Engineer: A tyrosine sits on a strand at the heart of this site on porphobilinogen deaminase from Gammaproteobacteria. The target's sequence is: MDDQRVRALLAPLNHHETATRIFCERAMNNRLQGGCQVPIGSYSELQGDQIWLRALVGEPDGSKMVRGEITGPAIDGEALGTQLAEQLLADGAKEILDELYGNA

The starting nanobody, numbered sequentially like the target, is: QVQLVESGGGLVQPGGSLRLSCAASGFIDDETFENWYRQVPGQGLEWVTSIFSPLHANYADSVKGRFTVSRDNPKSTVSLQMNSLKPEDTGVYYCMAFYFYYGSEPHWGQGTQVTVSS

The two are predicted to dock like this:
């Protein structure tokens, strides 16, 4: 299939769905507040009216990763992003970020 | 077992550009968290950039606006475009992959040397 033709057919749909995914992923990243100094990643996918979000936070030297995922209604995407960040913090990401900023 | 091989390093003048590439012997897909690190002489290992979602990447403040990371899943490669290079960017650049559902261990390449010097 011609890649340019596929992109043209998806352009209007991509804008709306892309915004939904960006807001979800950014809510996760923003809650952690550490994205300039440690590896942090978030990645969402839409499946109908559901959104699936995966995320990771790592030690600055890459020796350890804390990871998690969450699924729920796409309309709740920003809240799900924040909720996953809270889960990562509880699962060890708080220690990673506190050590970096001297809050421990 | 995954092997990562970096390439594209070299000597460049300040203000110049280089494009690094990281090729995986296994696969890179939507479940792979890719990172670039660098070892600057006399300093520890420094995180440079990460990409997981194709929608955005994260960058260290020291490279933001000058470096761009991208991934090509069909080719199992990750690239780092480095523009406006400074002597402070000199170091050995390593790619690292972490597979979301596989293992608990990052996979590291052997590195490629970047030297920014007059």
């Amino acid at each position: 299939m011609d890649d340019q033709r596929v992109r043209a057919l998806l352009a209007p749909l991509n804008h709306h769905e892309t915004a939904t995914r960006i807001f979800c992923e950014r809510a996760m990243n923003n809650r952690l507040q550490g994205g300039c100094q440690v590896p942090i990643g978030s990645y969402s996918e839409l499946q109908g009216d559901q959104i699936w979000l995966r995320a990771l936070v790592g030690e600055p030297d890459g020796s350890k990763m804390v990871r998690g995922e969450i699924t729920g209604p796409a309309i709740d995407g920003e809240a799900l992003g924040t909720q996953l960040a809270e889960q990562l913090l509880a699962d060890g990401a708080k220690e990673i970020l506190d050590e970096l900023y001297g809050n421990a | 077992q995954v092997q990562l091989v970096e390439s594209g390093g070299g000597l460049v003048q300040p203000g110049g550009s280089l494009r690094l590439s990281c090729a995986a012997s296994g696969f890179i897909d939507d479940e792979t968290f890719e990172n670039w690190y660098r070892q600057v002489p006399g300093q520890g290992l420094e995180w440079v950039t990460s990409i997981f979602s194709p929608l955005h990447a994260n960058y260290a403040d020291s490279v933001k606006g000058r470096f761009t990371v991208s991934r090509d899943n069909p080719k199992s490669t990750v690239s780092l475009q480095m523009n406006s290079l400074k002597p402070e960017d000199t170091g050995v650049y390593y790619c690292m992959a972490f597979y979301f559902y596989y293992g608990s261990e990052p996979h590291w390449g052997q590195g490629t040397q970047v030297t920014v010097s007059s």

Analyst: That is the target's Tyr43, and the binder's CDR1 and CDR2 both meet it. Every structure and binding effect here is inferred by computation, not observed.

Engineer: How would binding shift with p.His56Tyr in CDR2 and p.Phe98Tyr in CDR3?

Analyst: It would probably not shift, so the starting design stays. Position 56 trades a hydrogen bond to the target's Glu25 for contact with Arg26 and Asn29. Tyr98 keeps its neighbours and adds a hydrogen bond to the target's Arg67, without evident benefit.

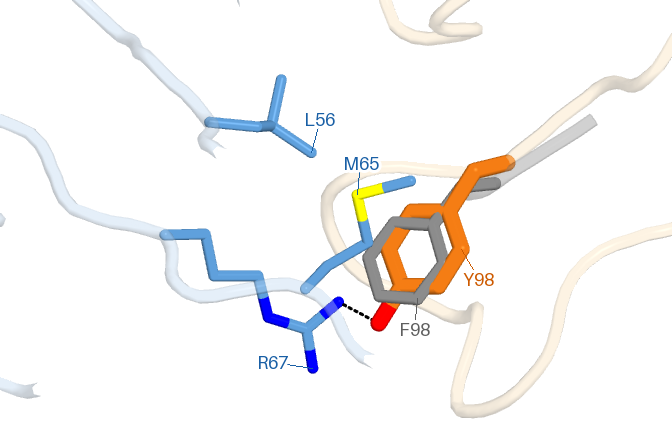
The p.Phe98Tyr mutation beside target Leu56, Met65 and Arg67, with the old side chain gray, the new one orange and target residues blue. Only one of the repeated predictions is pictured each time, with dashes for its possible hydrogen bonds; the text goes by what most predictions agree on, which may be fewer bonds.

Engineer: Rate p.His56Tyr with p.Phe98Trp: helps, hurts, or neutral?

Analyst: It is predicted to help, and becomes the best design so far. Trp98 leaves the target's Leu56 and Arg67, keeps Met65, and reaches Pro39, Gly58, Gly62 and Lys64. Only position 98 differs from the previous variant, so the larger ring plausibly suits this patch, where glycines leave room.

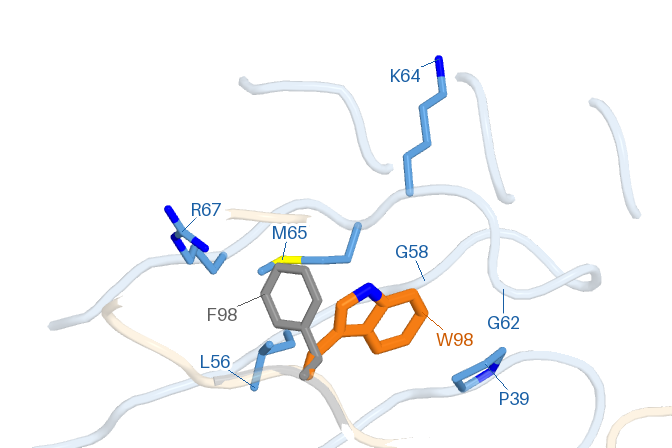
The p.Phe98Trp mutation with target Pro39, Leu56, Gly58, Gly62, Lys64, Met65 and Arg67.

Engineer: Is binding preserved with p.Ser53Gly in CDR2 and p.Tyr101Ser in CDR3?

Analyst: No, predicted binding is reduced. Ser53 hydrogen-bonds to the target's Glu25 and, backbone to backbone, to Ser42; glycine loses both and only grazes Tyr43. Ser101 gives up tyrosine's hydrogen bond and contact with the target's Glu69. Either loss could be responsible.

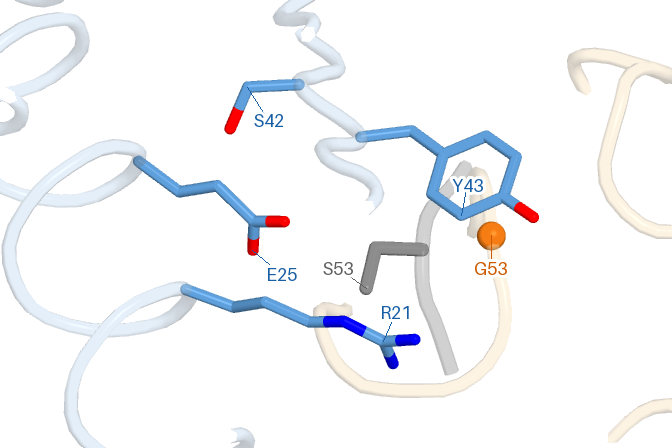
The p.Ser53Gly mutation with target Arg21, Glu25, Ser42 and Tyr43.

Engineer: What would p.Phe52Pro and p.Tyr56Lys, both in CDR2, do to binding?

Analyst: It would likely weaken greatly. Phe52 lies across the target's Gly41, Ser42, Tyr43, Arg54 and Leu56, whereas proline reaches only Ile40 and Gly41. Lys56 finds no lasting partner, perhaps disfavored by the positive charge of the target's Arg26.

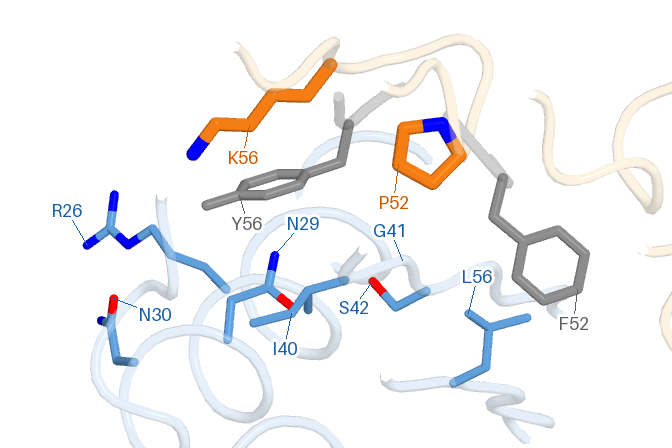
The p.Phe52Pro and p.Tyr56Lys mutations with target Arg26, Asn29, Asn30, Ile40, Gly41, Ser42 and Leu56.

Engineer: How do you rate p.Phe52Tyr with p.Ser53Thr?

Analyst: It hurts badly in the prediction. Tyr52 gains a hydrogen bond to the target's Arg54 but loses Leu56. Thr53 keeps neither of serine's hydrogen bonds despite having a hydroxyl, so its extra methyl may not fit.

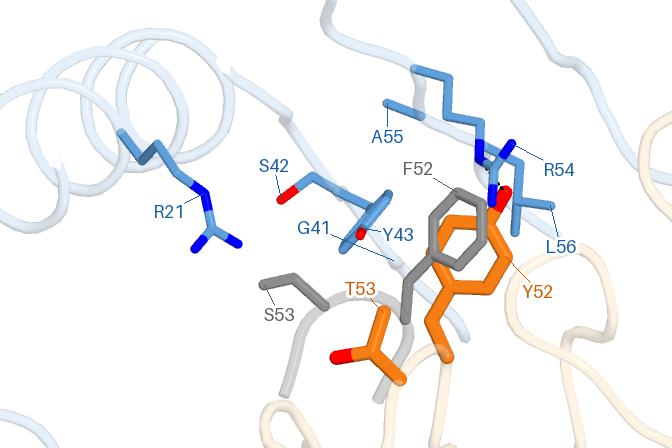
The p.Phe52Tyr and p.Ser53Thr mutations with target Arg21, Gly41, Ser42, Tyr43, Arg54, Ala55 and Leu56.

Engineer: Does binding survive p.Asn58Leu in CDR2 with p.Trp98Met?

Analyst: No, it is expected to fall sharply. The whole binder shifts. Leucine cannot make Asn58's hydrogen bonds to the target's Asn29 and Ile40 backbone, and settles against Gly41 and Leu56. Met98 abandons tryptophan's patch and touches only the target's Arg67. Both original residues may help hold the binder's orientation.

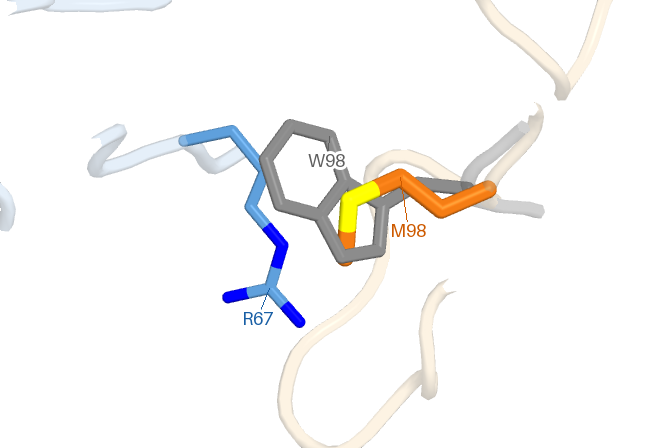
The p.Trp98Met mutation near target Arg67, with the old binder laid onto the new pose.

Engineer: How would binding respond to p.Ser53Asn and p.Leu55Val in CDR2?

Analyst: It would likely weaken. Asn53 keeps the target's Glu25 and Tyr43 but loses the backbone bond to Ser42. Leu55 rests against the target's Thr18, Arg21 and Ile22, and valine seems too short to reach them.

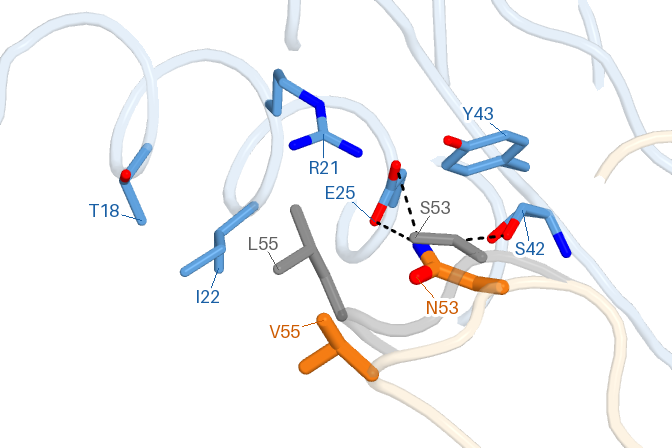
The p.Ser53Asn and p.Leu55Val mutations with target Thr18, Arg21, Ile22, Glu25, Ser42 and Tyr43.

Engineer: Do p.Asp30Ile and p.Phe33Val in CDR1 help or hurt?

Analyst: They are predicted to hurt. Ile30 stays against the target's Tyr43 and removes a like charge near Glu45, but loses a backbone hydrogen bond to Arg54. Phe33 covers the target's Pro39, Ile40, Gly41 and Leu56; valine keeps only Leu56, probably leaving that nonpolar surface underfilled.

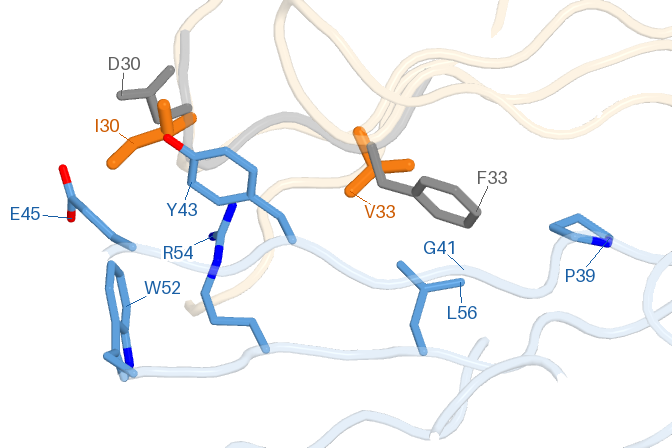
The p.Asp30Ile and p.Phe33Val mutations with target Pro39, Gly41, Tyr43, Glu45, Trp52, Arg54 and Leu56.

Engineer: Is binding preserved with p.Ala57Pro and p.Tyr59Thr in CDR2?

Analyst: Preserved and improved, by prediction, making this the best design so far. The contacts explain little: position 57 has no lasting partner before or after, and position 59 still just brushes the target's Gly35 and Cys36. The binder's Asp61 gains a backbone hydrogen bond with Cys36. Proline might stiffen the loop, but neither mutation is isolated.

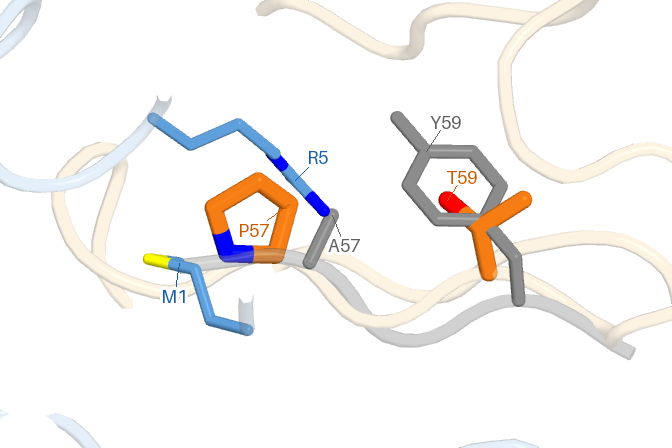
The p.Ala57Pro and p.Tyr59Thr mutations with target Met1 and Arg5.

Engineer: How would binding shift with p.Phe100Trp and p.Ser104Ile in CDR3?

Analyst: It would probably stay about level, so neither is carried forward. Trp100 matches phenylalanine's contacts with the target's Arg54, Leu56 and Arg67 through Glu69. Ile104 turns a glancing touch on the target's Met65 into firmer contact, while the binder's Tyr101 loses its hydrogen bond to Glu69.

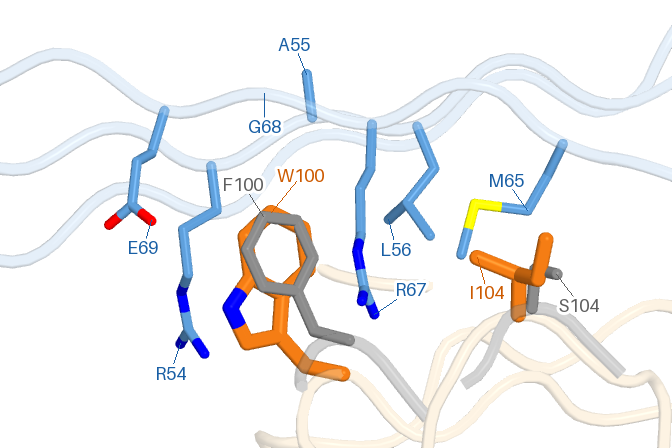
The p.Phe100Trp and p.Ser104Ile mutations with target Arg54, Ala55, Leu56, Met65, Arg67, Gly68 and Glu69.

Engineer: Rate p.Leu55Gly with p.Pro57Thr.

Analyst: It is predicted to hurt severely. Glycine has no side chain to lay against the target's Thr18, Arg21 and Ile22, and the binder's Ser53 loses its bond to Glu25. Thr57, like proline, makes no lasting contact. Together they may loosen CDR2.

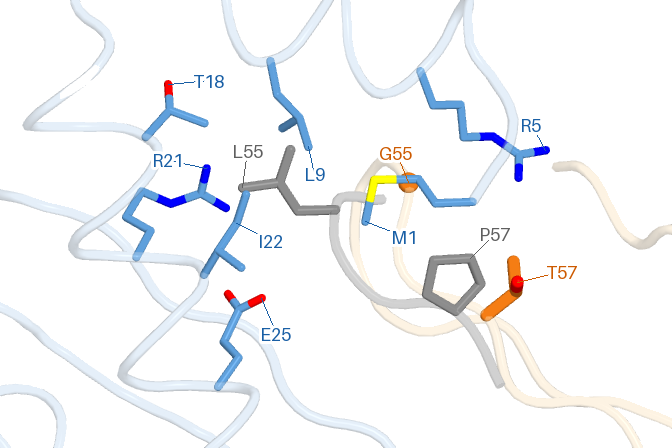
The p.Leu55Gly and p.Pro57Thr mutations with target Met1, Arg5, Leu9, Thr18, Arg21, Ile22 and Glu25.

Engineer: Does binding hold up with p.Phe52Trp and p.Ser53Lys?

Analyst: No, modelled binding is reduced. Trp52 keeps phenylalanine's partners and adds the target's Ala55. Lys53 still meets the target's Tyr43, but loses serine's hydrogen bonds and puts a positive charge near Arg54. Lysine looks the likelier cause, though the pairing leaves that open.

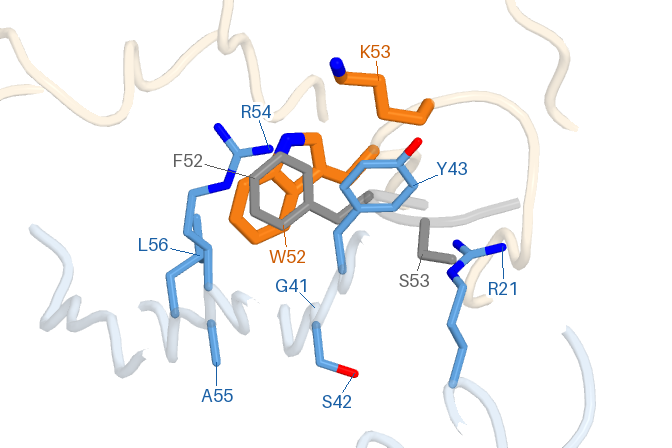
The p.Phe52Trp and p.Ser53Lys mutations with target Arg21, Gly41, Ser42, Tyr43, Arg54, Ala55 and Leu56.

Engineer: What happens to binding with p.Asp30Leu and p.Ser53Ile?

Analyst: It would likely weaken greatly. Leu30 loses aspartate's contacts with the target's Tyr43 and Arg54. Ile53 only skims Tyr43 and loses the bonds to Glu25 and Ser42. As with threonine, a branched side chain seems ill suited here.

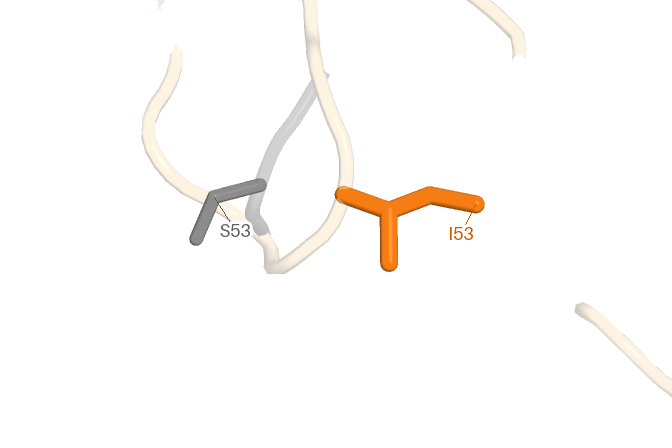
The p.Ser53Ile mutation, with the old binder laid onto the new pose and no target residue close enough to draw.

Engineer: Helps, hurts, or neutral: p.Tyr99Ser in CDR3 with p.Phe100Trp?

Analyst: It helps in the prediction, and becomes the best design so far. Ser99 only brushes the target's Arg67, as tyrosine does. Trp100 keeps phenylalanine's contacts except the target's Gly68. The binder's Pro74 now meets Tyr43, and its Glu31 forms a salt bridge with Arg54, though that bridge also appears in poorer variants. With Trp100 neutral in its earlier pairing, Ser99 may matter, but the contacts don't show why.

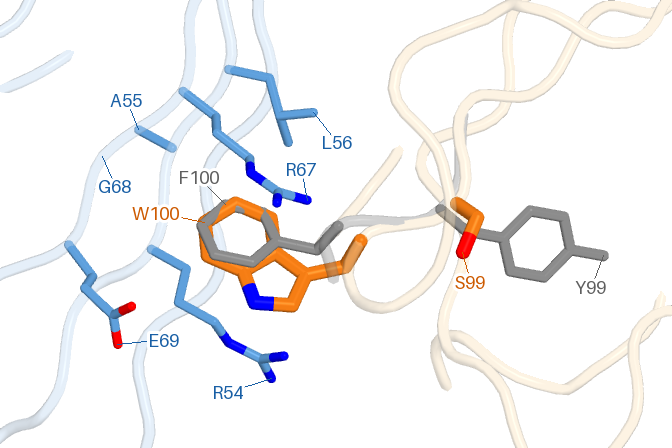
The p.Tyr99Ser and p.Phe100Trp mutations with target Arg54, Ala55, Leu56, Arg67, Gly68 and Glu69.

Engineer: Is binding preserved with p.Tyr56Asp and p.Thr59His?

Analyst: No, it is expected to drop. Asp56 forms a salt bridge with the target's Arg26 and a hydrogen bond to Asn29, but gives up the ring's contact along the helix, and the binder's Asn58 loses its own bond to Asn29. His59 remains peripheral. An exposed salt bridge may not repay the lost ring.

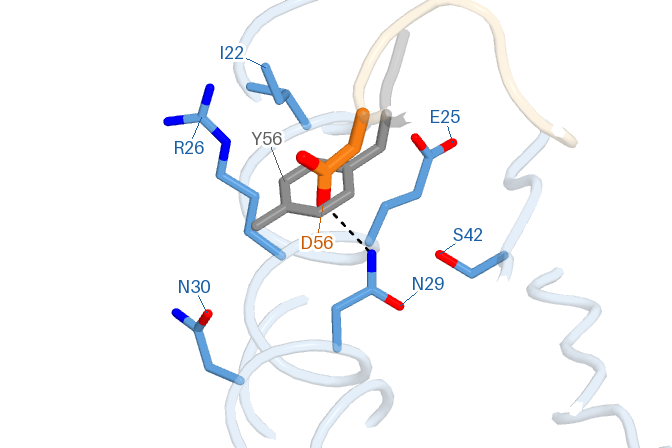
The p.Tyr56Asp mutation with target Ile22, Glu25, Arg26, Asn29, Asn30 and Ser42.

Engineer: How would binding shift with p.Phe52Arg and p.Tyr56Leu?

Analyst: It would likely weaken greatly. Arg52 keeps only the target's Tyr43 and brings a like charge near Arg54, probably a poor exchange for a broad ring. Leu56 on the binder still touches the target's Glu25 and Arg26 but misses Asn29.

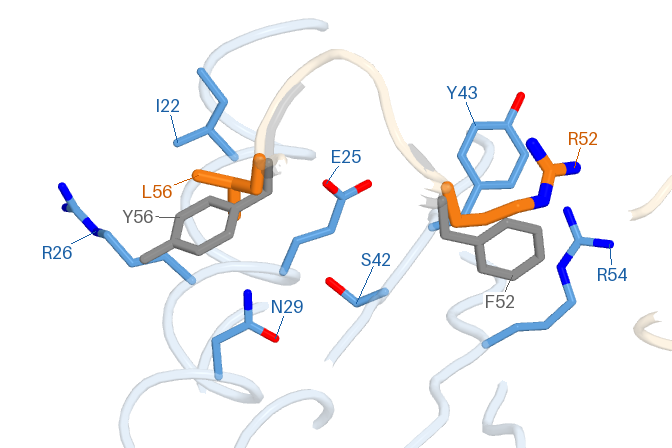
The p.Phe52Arg and p.Tyr56Leu mutations with target Ile22, Glu25, Arg26, Asn29, Ser42, Tyr43 and Arg54.

Engineer: Which design comes out best overall?

Analyst: The one carrying p.His56Tyr, p.Ala57Pro, p.Tyr59Thr, p.Phe98Trp, p.Tyr99Ser and p.Phe100Trp. It is predicted to bind far better than the start, with a confidently modelled interface. Its sequence is: QVQLVESGGGLVQPGGSLRLSCAASGFIDDETFENWYRQVPGQGLEWVTSIFSPLYPNTADSVKGRFTVSRDNPKSTVSLQMNSLKPEDTGVYYCMAWSWYYGSEPHWGQGTQVTVSS

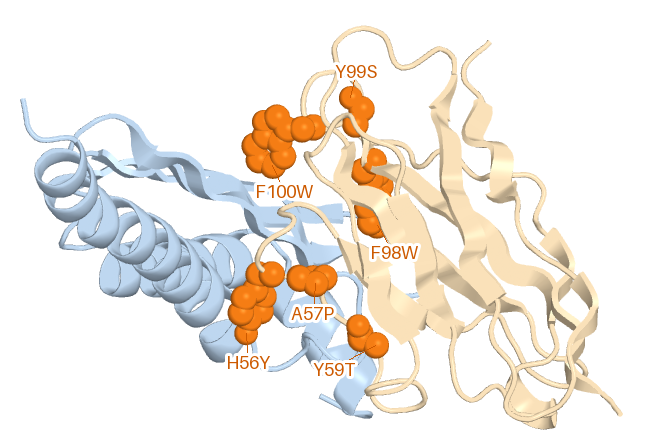
The final complex, with the target pale blue, the binder pale orange and side chains that differ from the start as orange spheres.

Engineer: So what does this target want from a binder?

Analyst: The predictions favor aromatic rings over its strands: the binder's Phe33 and Phe52 around the target's Gly41, Trp98 by Gly58, Gly62 and Met65, and phenylalanine or tryptophan at position 100 against Arg54 and Arg67. The framework's Trp47 covers the target's loop from Cys36 to Pro39.

Toward the helices, they favor the binder's small Ser53 bonding to Glu25 and Ser42, Leu55 reaching Arg21 and Ile22, Tyr56 lying along Arg26 and Asn29, and polar Asn58 bonding to Asn29 and the Ile40 backbone. Pro57, Thr59 and Ser99 accompany gains without clear contacts of their own.

They disfavor shrinking the large side chains that make these contacts, replacing Ser53, and placing positive charges near the target's Arg26 or Arg54. A new hydrogen bond or salt bridge does not by itself signal better predicted binding. Because the mutations come in pairs, most of these single-position preferences remain inferences.